User: The target is a bacterial PadR family transcriptional regulator.

Target sequence: MFTMRRPSPQTATVLRALHERGPEWSHGYELCRALGLKAGTLYPILIRLADRNLVETAWEQEVPQGRPARHLYRLSTTGATFAATLPRPVGSDPTSPFTARPVLGEAGA

Starting binder sequence: NRMRELRRALIVAIRDQIYEAISRELRRKVRRLLRRAERGVRSEREIERMFEELDEIIEEIYAEWDAAAQ

Here is the predicted structure of the unmutated complex.
């Protein structure tokens, strides 16, 4: 138990959202929109989680024509284990802040 | 150190948008903001202002993405 100390509410929200996605990759912009977070809130959280090896980052492999590759984020195995230990919020927390559709570029269709 | 963490987060967030921006004009806006951030940011207040500028650019990027999807 030498991983991250108890996360802030916003950090817990990010961890839960990524945990709900399972192995799916998410774009930063999707996370901002789905969670109602500004870039100035979300990105420091993602950086801290990545530095602690709780979040993995990657680049889109197969991008639609006319778009550059984007950064993708998901929990690492360690991050998923940690997120699973978090208490569930009581009351008003949304359970599924965005659709669970796969990233089409990742699917290589 | 909180200042160093926020500076790094700002730079990563801005660089991330270079790859999200479709139009050459928006990529130029993002690159200009990136250069300002890389020259050094003197205070948390300045970082906050640059994140606010970035959020405005992100909204323009979302609009281009939405238009391209139509």
């Amino acid at each position: 138990m030498f991983t991250m100390r108890r996360p802030s509410p916003q950090t817990a929200t990010v961890l839960r959202a990524l945990h709900e996605r399972g192995p799916e990759w998410s774009h930063g912009y999707e996370l901002c929109r789905a969670l109602g977070l500004k870039a100035g809130t979300l990105y420091p959280i993602l950086i801290r989680l990545a530095d602690r090896n709780l979040v993995e980052t990657a680049w889109e492999q197969e991008v639609p024509q006319g778009r550059p590759a984007r950064h993708l984020y998901r929990l690492s195995t360690t991050g998923a284990t940690f997120a699973a230990t978090l208490p569930r919020p009581v009351g008003s927390d949304p359970t599924s802040p965005f659709t669970a559709r796969p990233v089409l570029g990742e699917a290589g269709a | 150190n909180r200042m160093r963490e926020l500076r790094r987060a700002l730079i990563v967030a801005i660089r991330d948008q270079i790859y999200e921006a479709i139009s050459r004009e928006l990529r130029r806006k993002v690159r200009r903001l990136l250069r300002r951030a890389e020259r050094g940011v003197r205070s948390e207040r300045e970082i906050e202002r640059m994140f606010e500028e970035l959020d405005e650019i992100i909204e323009e990027i979302y609009a281009e993405w939405d238009a391209a999807a139509q």

All structures and outcomes here are computed predictions, untested by experiment.

The first step is N1D+A13G. The binder's N1 has no stable contact, while A13, in its first helix, rests against the target's Y43. Indicate whether this raises, lowers or preserves predicted binding.

Model: It preserves predicted binding, and the starting sequence remains the working design. D1 also stays clear of the target. G13 only grazes Y43, while the binder's L54 picks up the target's A39. The alanine's methyl group seems dispensable.

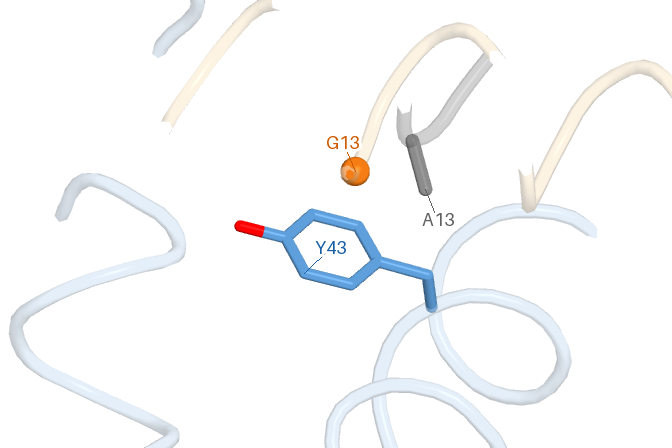
A13G beside the target's Y43, with the old side chain in gray, the new in orange and target residues in blue. These views use one predicted model apiece and draw its polar contacts as dashes; only those that persist from model to model count as bonds in the text.

User: F51, in the binder's third helix, lies against the target's A39 and G40. Rate F51D as a modification.

Model: Very harmful, most likely, so it is dropped. No reliable bound arrangement is predicted. Those small target residues offer a surface suited to a flat, nonpolar ring, and burying a charge there is probably costly.

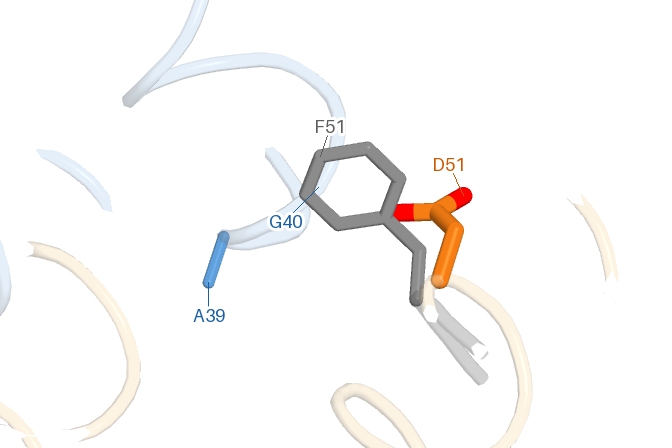
F51D with the target's A39 and G40.

User: The binder's A9 sits against Y43 and P44 on a target helix. Tell me whether the A9Y variant gains or loses affinity.

Model: It loses predicted affinity and is set aside. Y9 reaches the target's P44, I47 and R48, but the binder's E5 loses its salt bridge to R48 and L6 leaves P44. The large ring probably crowds out its neighbors.

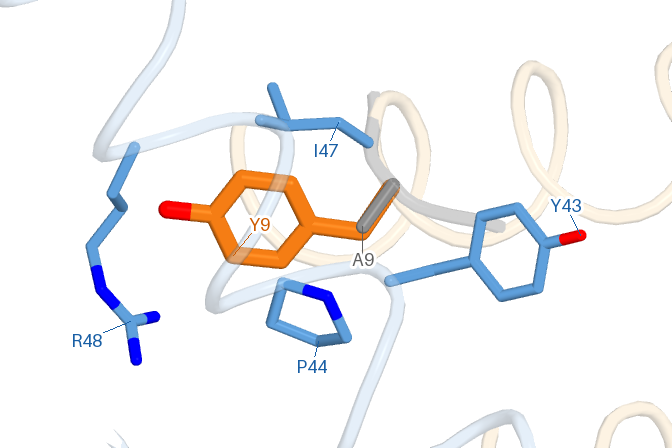
A9Y among the target's Y43, P44, I47 and R48.

User: The binder's E5 forms that salt bridge, and D16 hydrogen-bonds to the target's Y43, H71 and Y73. What does E5V+D16L do to binding?

Model: It lowers predicted binding and is not kept. V5 still touches R48, and L16 meets the target's W59 and H71, but neither side chain can form the old polar bonds. The binder's Q17 also loses its hydrogen bond to Y43. New nonpolar contacts apparently fail to compensate, though either change could be responsible.

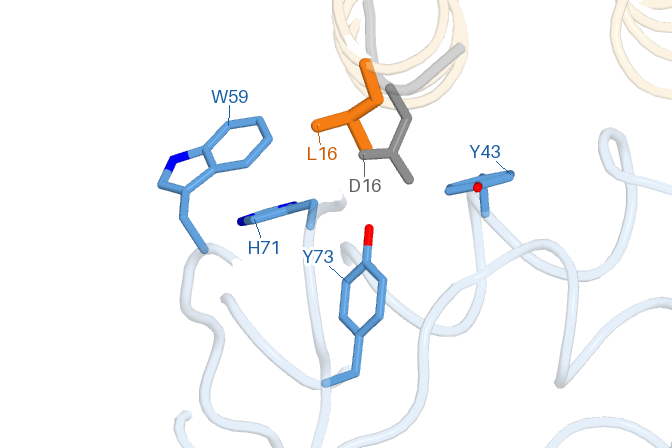
D16L with the target's Y43, W59, H71 and Y73.

User: D55, in the binder's third helix, touches the target's K38 and hydrogen-bonds to the backbone of A39. How does D55A rate?

Model: Harmful, going by the prediction, so D55 stays. A55 makes no lasting contact, although the binder's A9 and F51 gain the target's I47 and P44, respectively. The backbone hydrogen bond, which a methyl group cannot make, probably helps secure this helix.

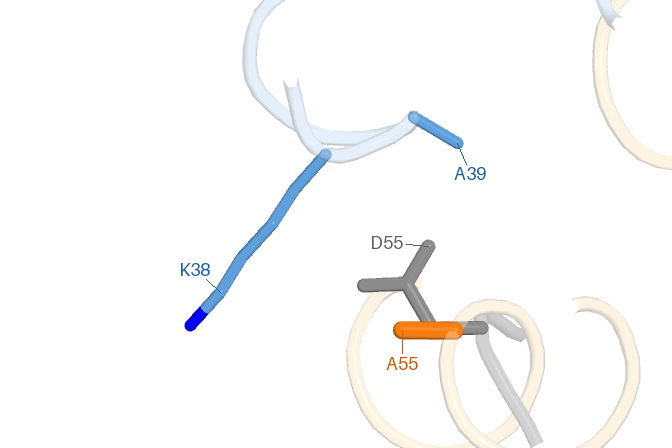
D55A near the target's K38 and A39.

User: Farther along that helix, W65 leans on R70 in a target loop. Does the W65F variant gain or lose affinity?

Model: Neither; predicted affinity is about the same, and the working design stands. F65 merely brushes the target's R67, suggesting that the tryptophan's contact with R70 contributes little.

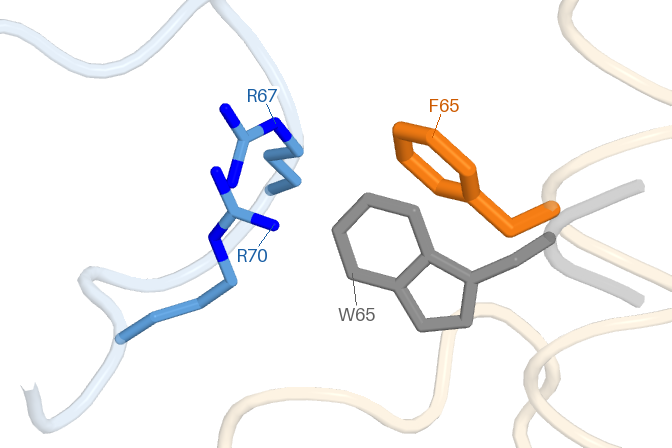
W65F with the target's R67 and R70.

User: The binder's R8 forms a salt bridge with the target's D51, and Y19 lies against the target's W59 and P68. Indicate the effect of R8G+Y19K on binding.

Model: Predicted binding falls, and the pair is discarded. K19 keeps both contacts, while G8 has none. The missing salt bridge is a plausible cause, but glycine can also destabilize a helix, and lysine may cover that surface less well than a ring.

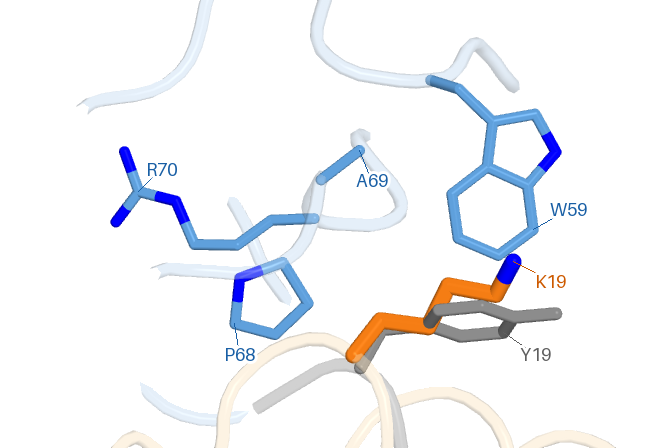
Y19K with the target's W59, P68, A69 and R70.

User: Rate A13F+D16Y. The binder's A13 touches the target's Y43, and D16 bonds to Y43, H71 and Y73.

Model: Severely harmful, in all likelihood, and not carried forward. The prediction finds no convincing way to seat the binder. Two large rings probably overfill the space around Y43, though their effects cannot be separated.

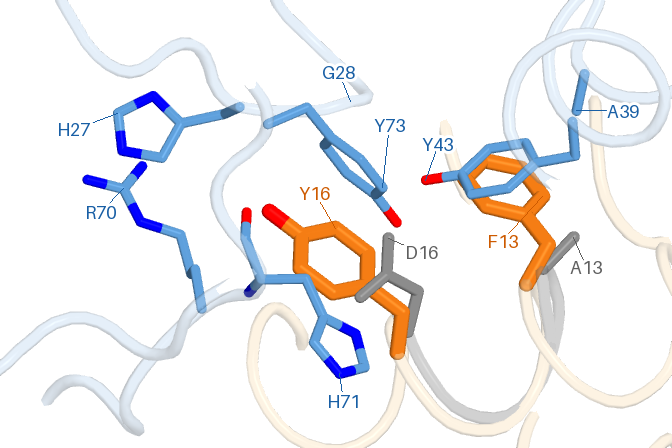
A13F+D16Y laid onto the earlier design's pose, with the target's H27, G28, A39, Y43, R70, H71 and Y73.

User: Does A13V alone, at that same contact with Y43, gain or lose affinity?

Model: It loses a great deal of predicted affinity, so A13 stays. Again, no dependable complex emerges. Since glycine is tolerated, the likely explanation is that the helix passes too close to Y43 for even a small branched side chain.

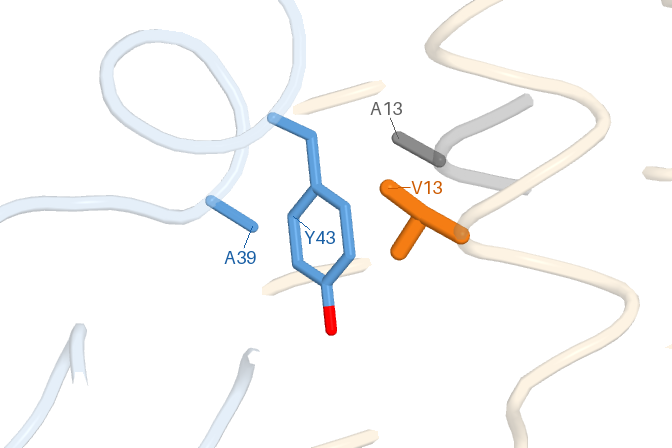
A13V beside the target's A39 and Y43.

User: Next is D16S+I58V. The binder's D16 has its hydrogen bonds to Y43, H71 and Y73, while I58, in the third helix, just grazes the target's A39. Is binding raised, lowered or preserved?

Model: Lowered, according to the prediction, and neither change is kept. S16 only skims the target's Y43, W59 and H71, and V58 has no persistent contact. Serine is polar but probably too short to replace aspartate's bonds; shortening position 58 may also cost something.

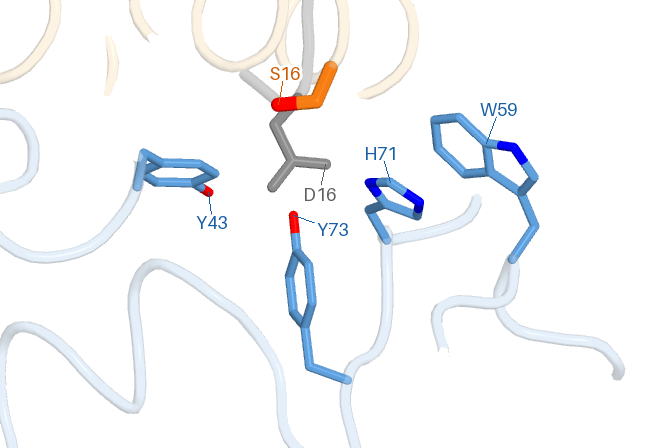
D16S with the target's Y43, W59, H71 and Y73.

User: How would you rate R8A+F51Y? The binder's R8 pairs with the target's D51, and the binder's F51 covers A39 and G40.

Model: Most likely harmful, so the working design is unchanged. Y51 still covers A39 and G40, but A8 makes no stable contact. The binder's E5 also loses its bridge to R48, and L6 leaves P44. This end of the first helix seems to loosen, though the added hydroxyl could share the blame.

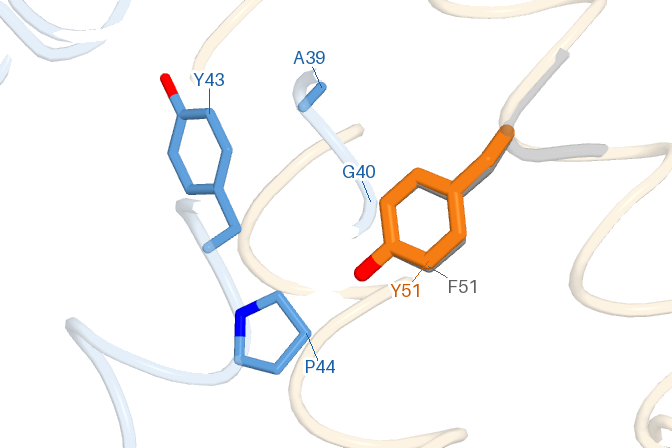
F51Y with the target's A39, G40, Y43 and P44.

User: E20, toward the end of the binder's first helix, rests against the target's R70. Tell me whether E20A gains or loses affinity.

Model: It gains predicted affinity and becomes the working design. A20 settles against the target's Y29. The glutamate touches R70 without forming a salt bridge, so removing it may spare the cost of partly burying a charge while letting a methyl group meet the ring.

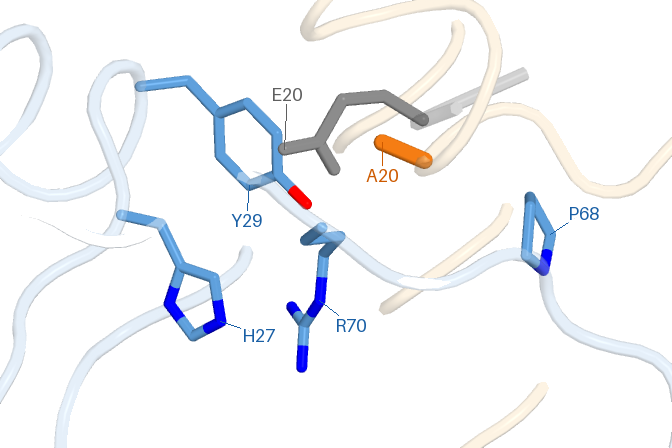
E20A with the target's H27, Y29, P68 and R70.

User: With E20A in place, indicate what W65K does to binding. The binder's W65 still leans on the target's R70.

Model: It preserves predicted binding and is not adopted. K65 lies against the target's Y29 instead, apparently an even trade. As with phenylalanine, the tryptophan proves replaceable.

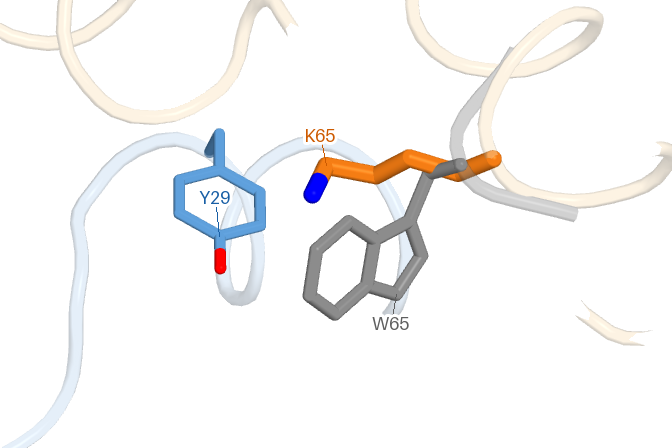
W65K near the target's Y29, with the old binder laid onto the new pose.

User: Rate A13G alone on this working design, where the binder's A13 still meets the target's Y43.

Model: Neutral, most likely, so alanine remains. G13 hardly reaches Y43, and the binder's L54 again gains A39. Being small seems to matter more here than the contact itself.

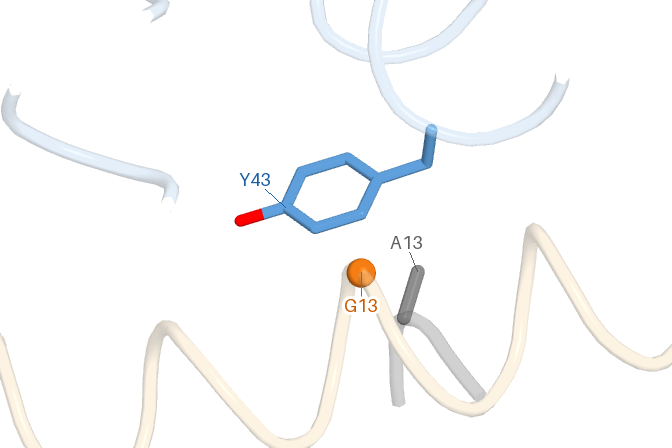
A13G beside the target's Y43.

User: A21, in a binder loop, brushes the target's P68, and D66, in the third helix, has no regular partner. Does A21L+D66E gain or lose affinity?

Model: It loses predicted affinity by a wide margin and is rejected. Neither L21 nor E66 holds a contact with the target. The contacts do not explain so large a drop.

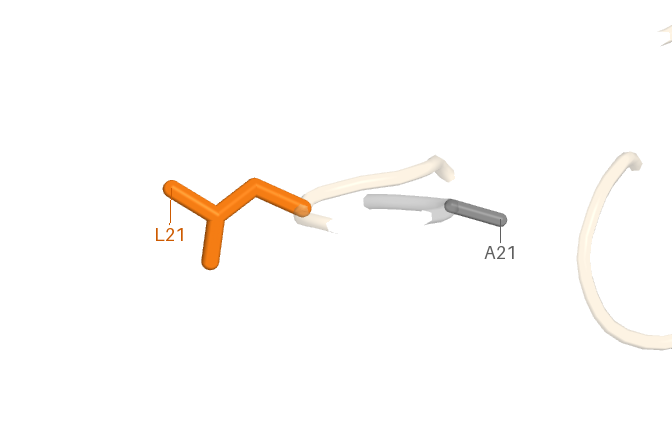
A21L, with the old binder laid onto the new pose and no target residue close enough to draw.

User: Does F51M raise, lower or preserve binding? The binder's phenylalanine spans the target's A39 and G40.

Model: It lowers predicted binding, so F51 stays. M51 keeps G40 but loses A39. Nonpolar character alone seems insufficient: a flexible chain probably covers this patch less well than a flat ring.

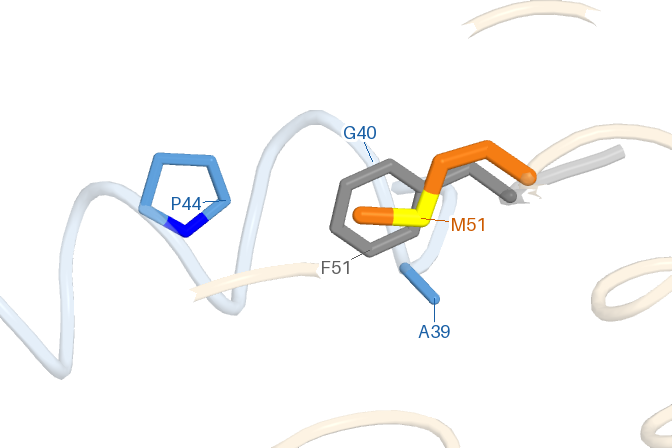
F51M with the target's A39, G40 and P44.

User: Rate D16L+L54F. The binder's D16 bonds to the target's Y43, H71 and Y73, while L54, in the third helix, lightly touches A39.

Model: Very harmful in the prediction, and both are dropped. L16 trades the hydrogen bonds for contact with W59 and H71, and F54 presses on A39, G40 and Y43. The binder shifts: its third helix gains contacts, but L6, A9 and Y19 lose the target's P44, Y43 and P68, respectively. The new ring may pry loose a first helix already missing its polar anchor.

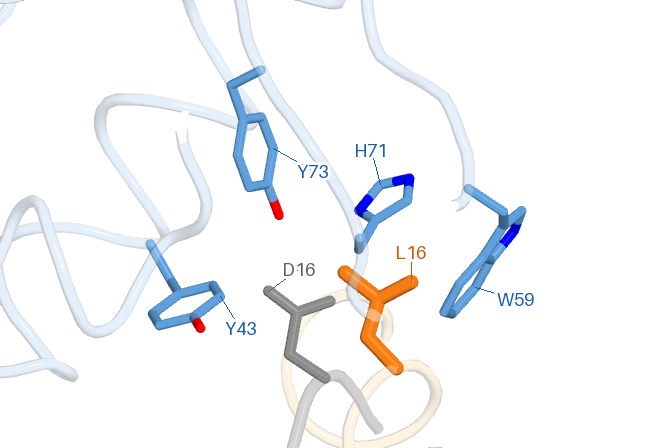
D16L with the target's Y43, W59, H71 and Y73.

User: The binder's I58 grazes the target's A39, and W65 rests on R70. Tell me whether I58M+W65K gains or loses affinity.

Model: It gains predicted affinity and becomes the working design. M58 reaches Y29 and C32 on a target helix, and K65 also lies against Y29. Because W65K alone is neutral on the same background, methionine is the likely source of the gain, perhaps with help from lysine. Its longer, unbranched chain can apparently reach a surface that isoleucine misses.

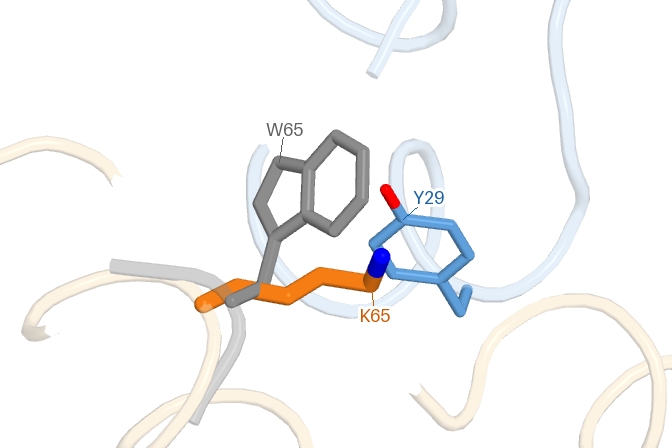
W65K near the target's Y29, with the old binder laid onto the new pose.

User: Which design is best overall?

Model: The one carrying E20A+I58M+W65K, which has a confidently modelled interface and is predicted to bind far better than the start.

Its sequence: NRMRELRRALIVAIRDQIYAAISRELRRKVRRLLRRAERGVRSEREIERMFEELDEIMEEIYAEKDAAAQ

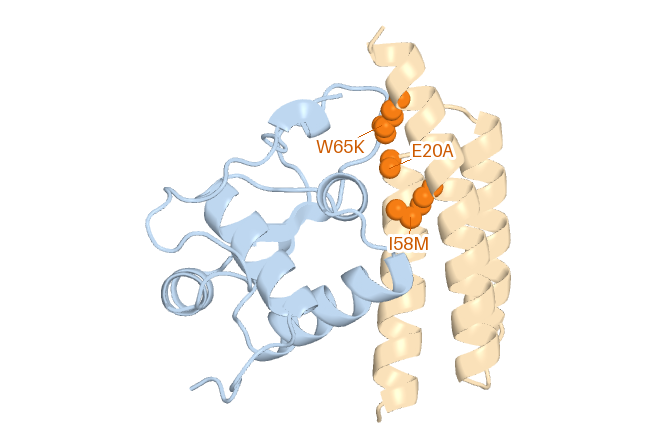
The final complex, with the target in pale blue, the binder in pale orange and side chains that differ from the start as orange spheres.

User: What does this target want from a binder?

Model: The predictions favor a first helix lying close against the target's Y43 and P44, with small residues at binder positions 9 and 13. They favor keeping D16 for its hydrogen bonds to Y43, H71 and Y73, and E5 and R8 for their salt bridges to the target's R48 and D51, though these three are only ever changed alongside another residue.

On the third helix, they favor phenylalanine at 51 over the target's A39 and G40, and aspartate at 55 for the backbone of A39. The improvements gather around the target's Y29, which suits a small alanine at binder position 20 and a long, nonpolar methionine at 58. In the best design, the binder's Y62 also hydrogen-bonds to the backbone of Y29 and D66 pairs with the target's R33. Position 65 tolerates either a ring or lysine.

The predictions argue against bulk at 9 or 13, a negative charge or flexible chain at 51, and giving up polar bonds at 16 or 55, even when new nonpolar contacts appear elsewhere.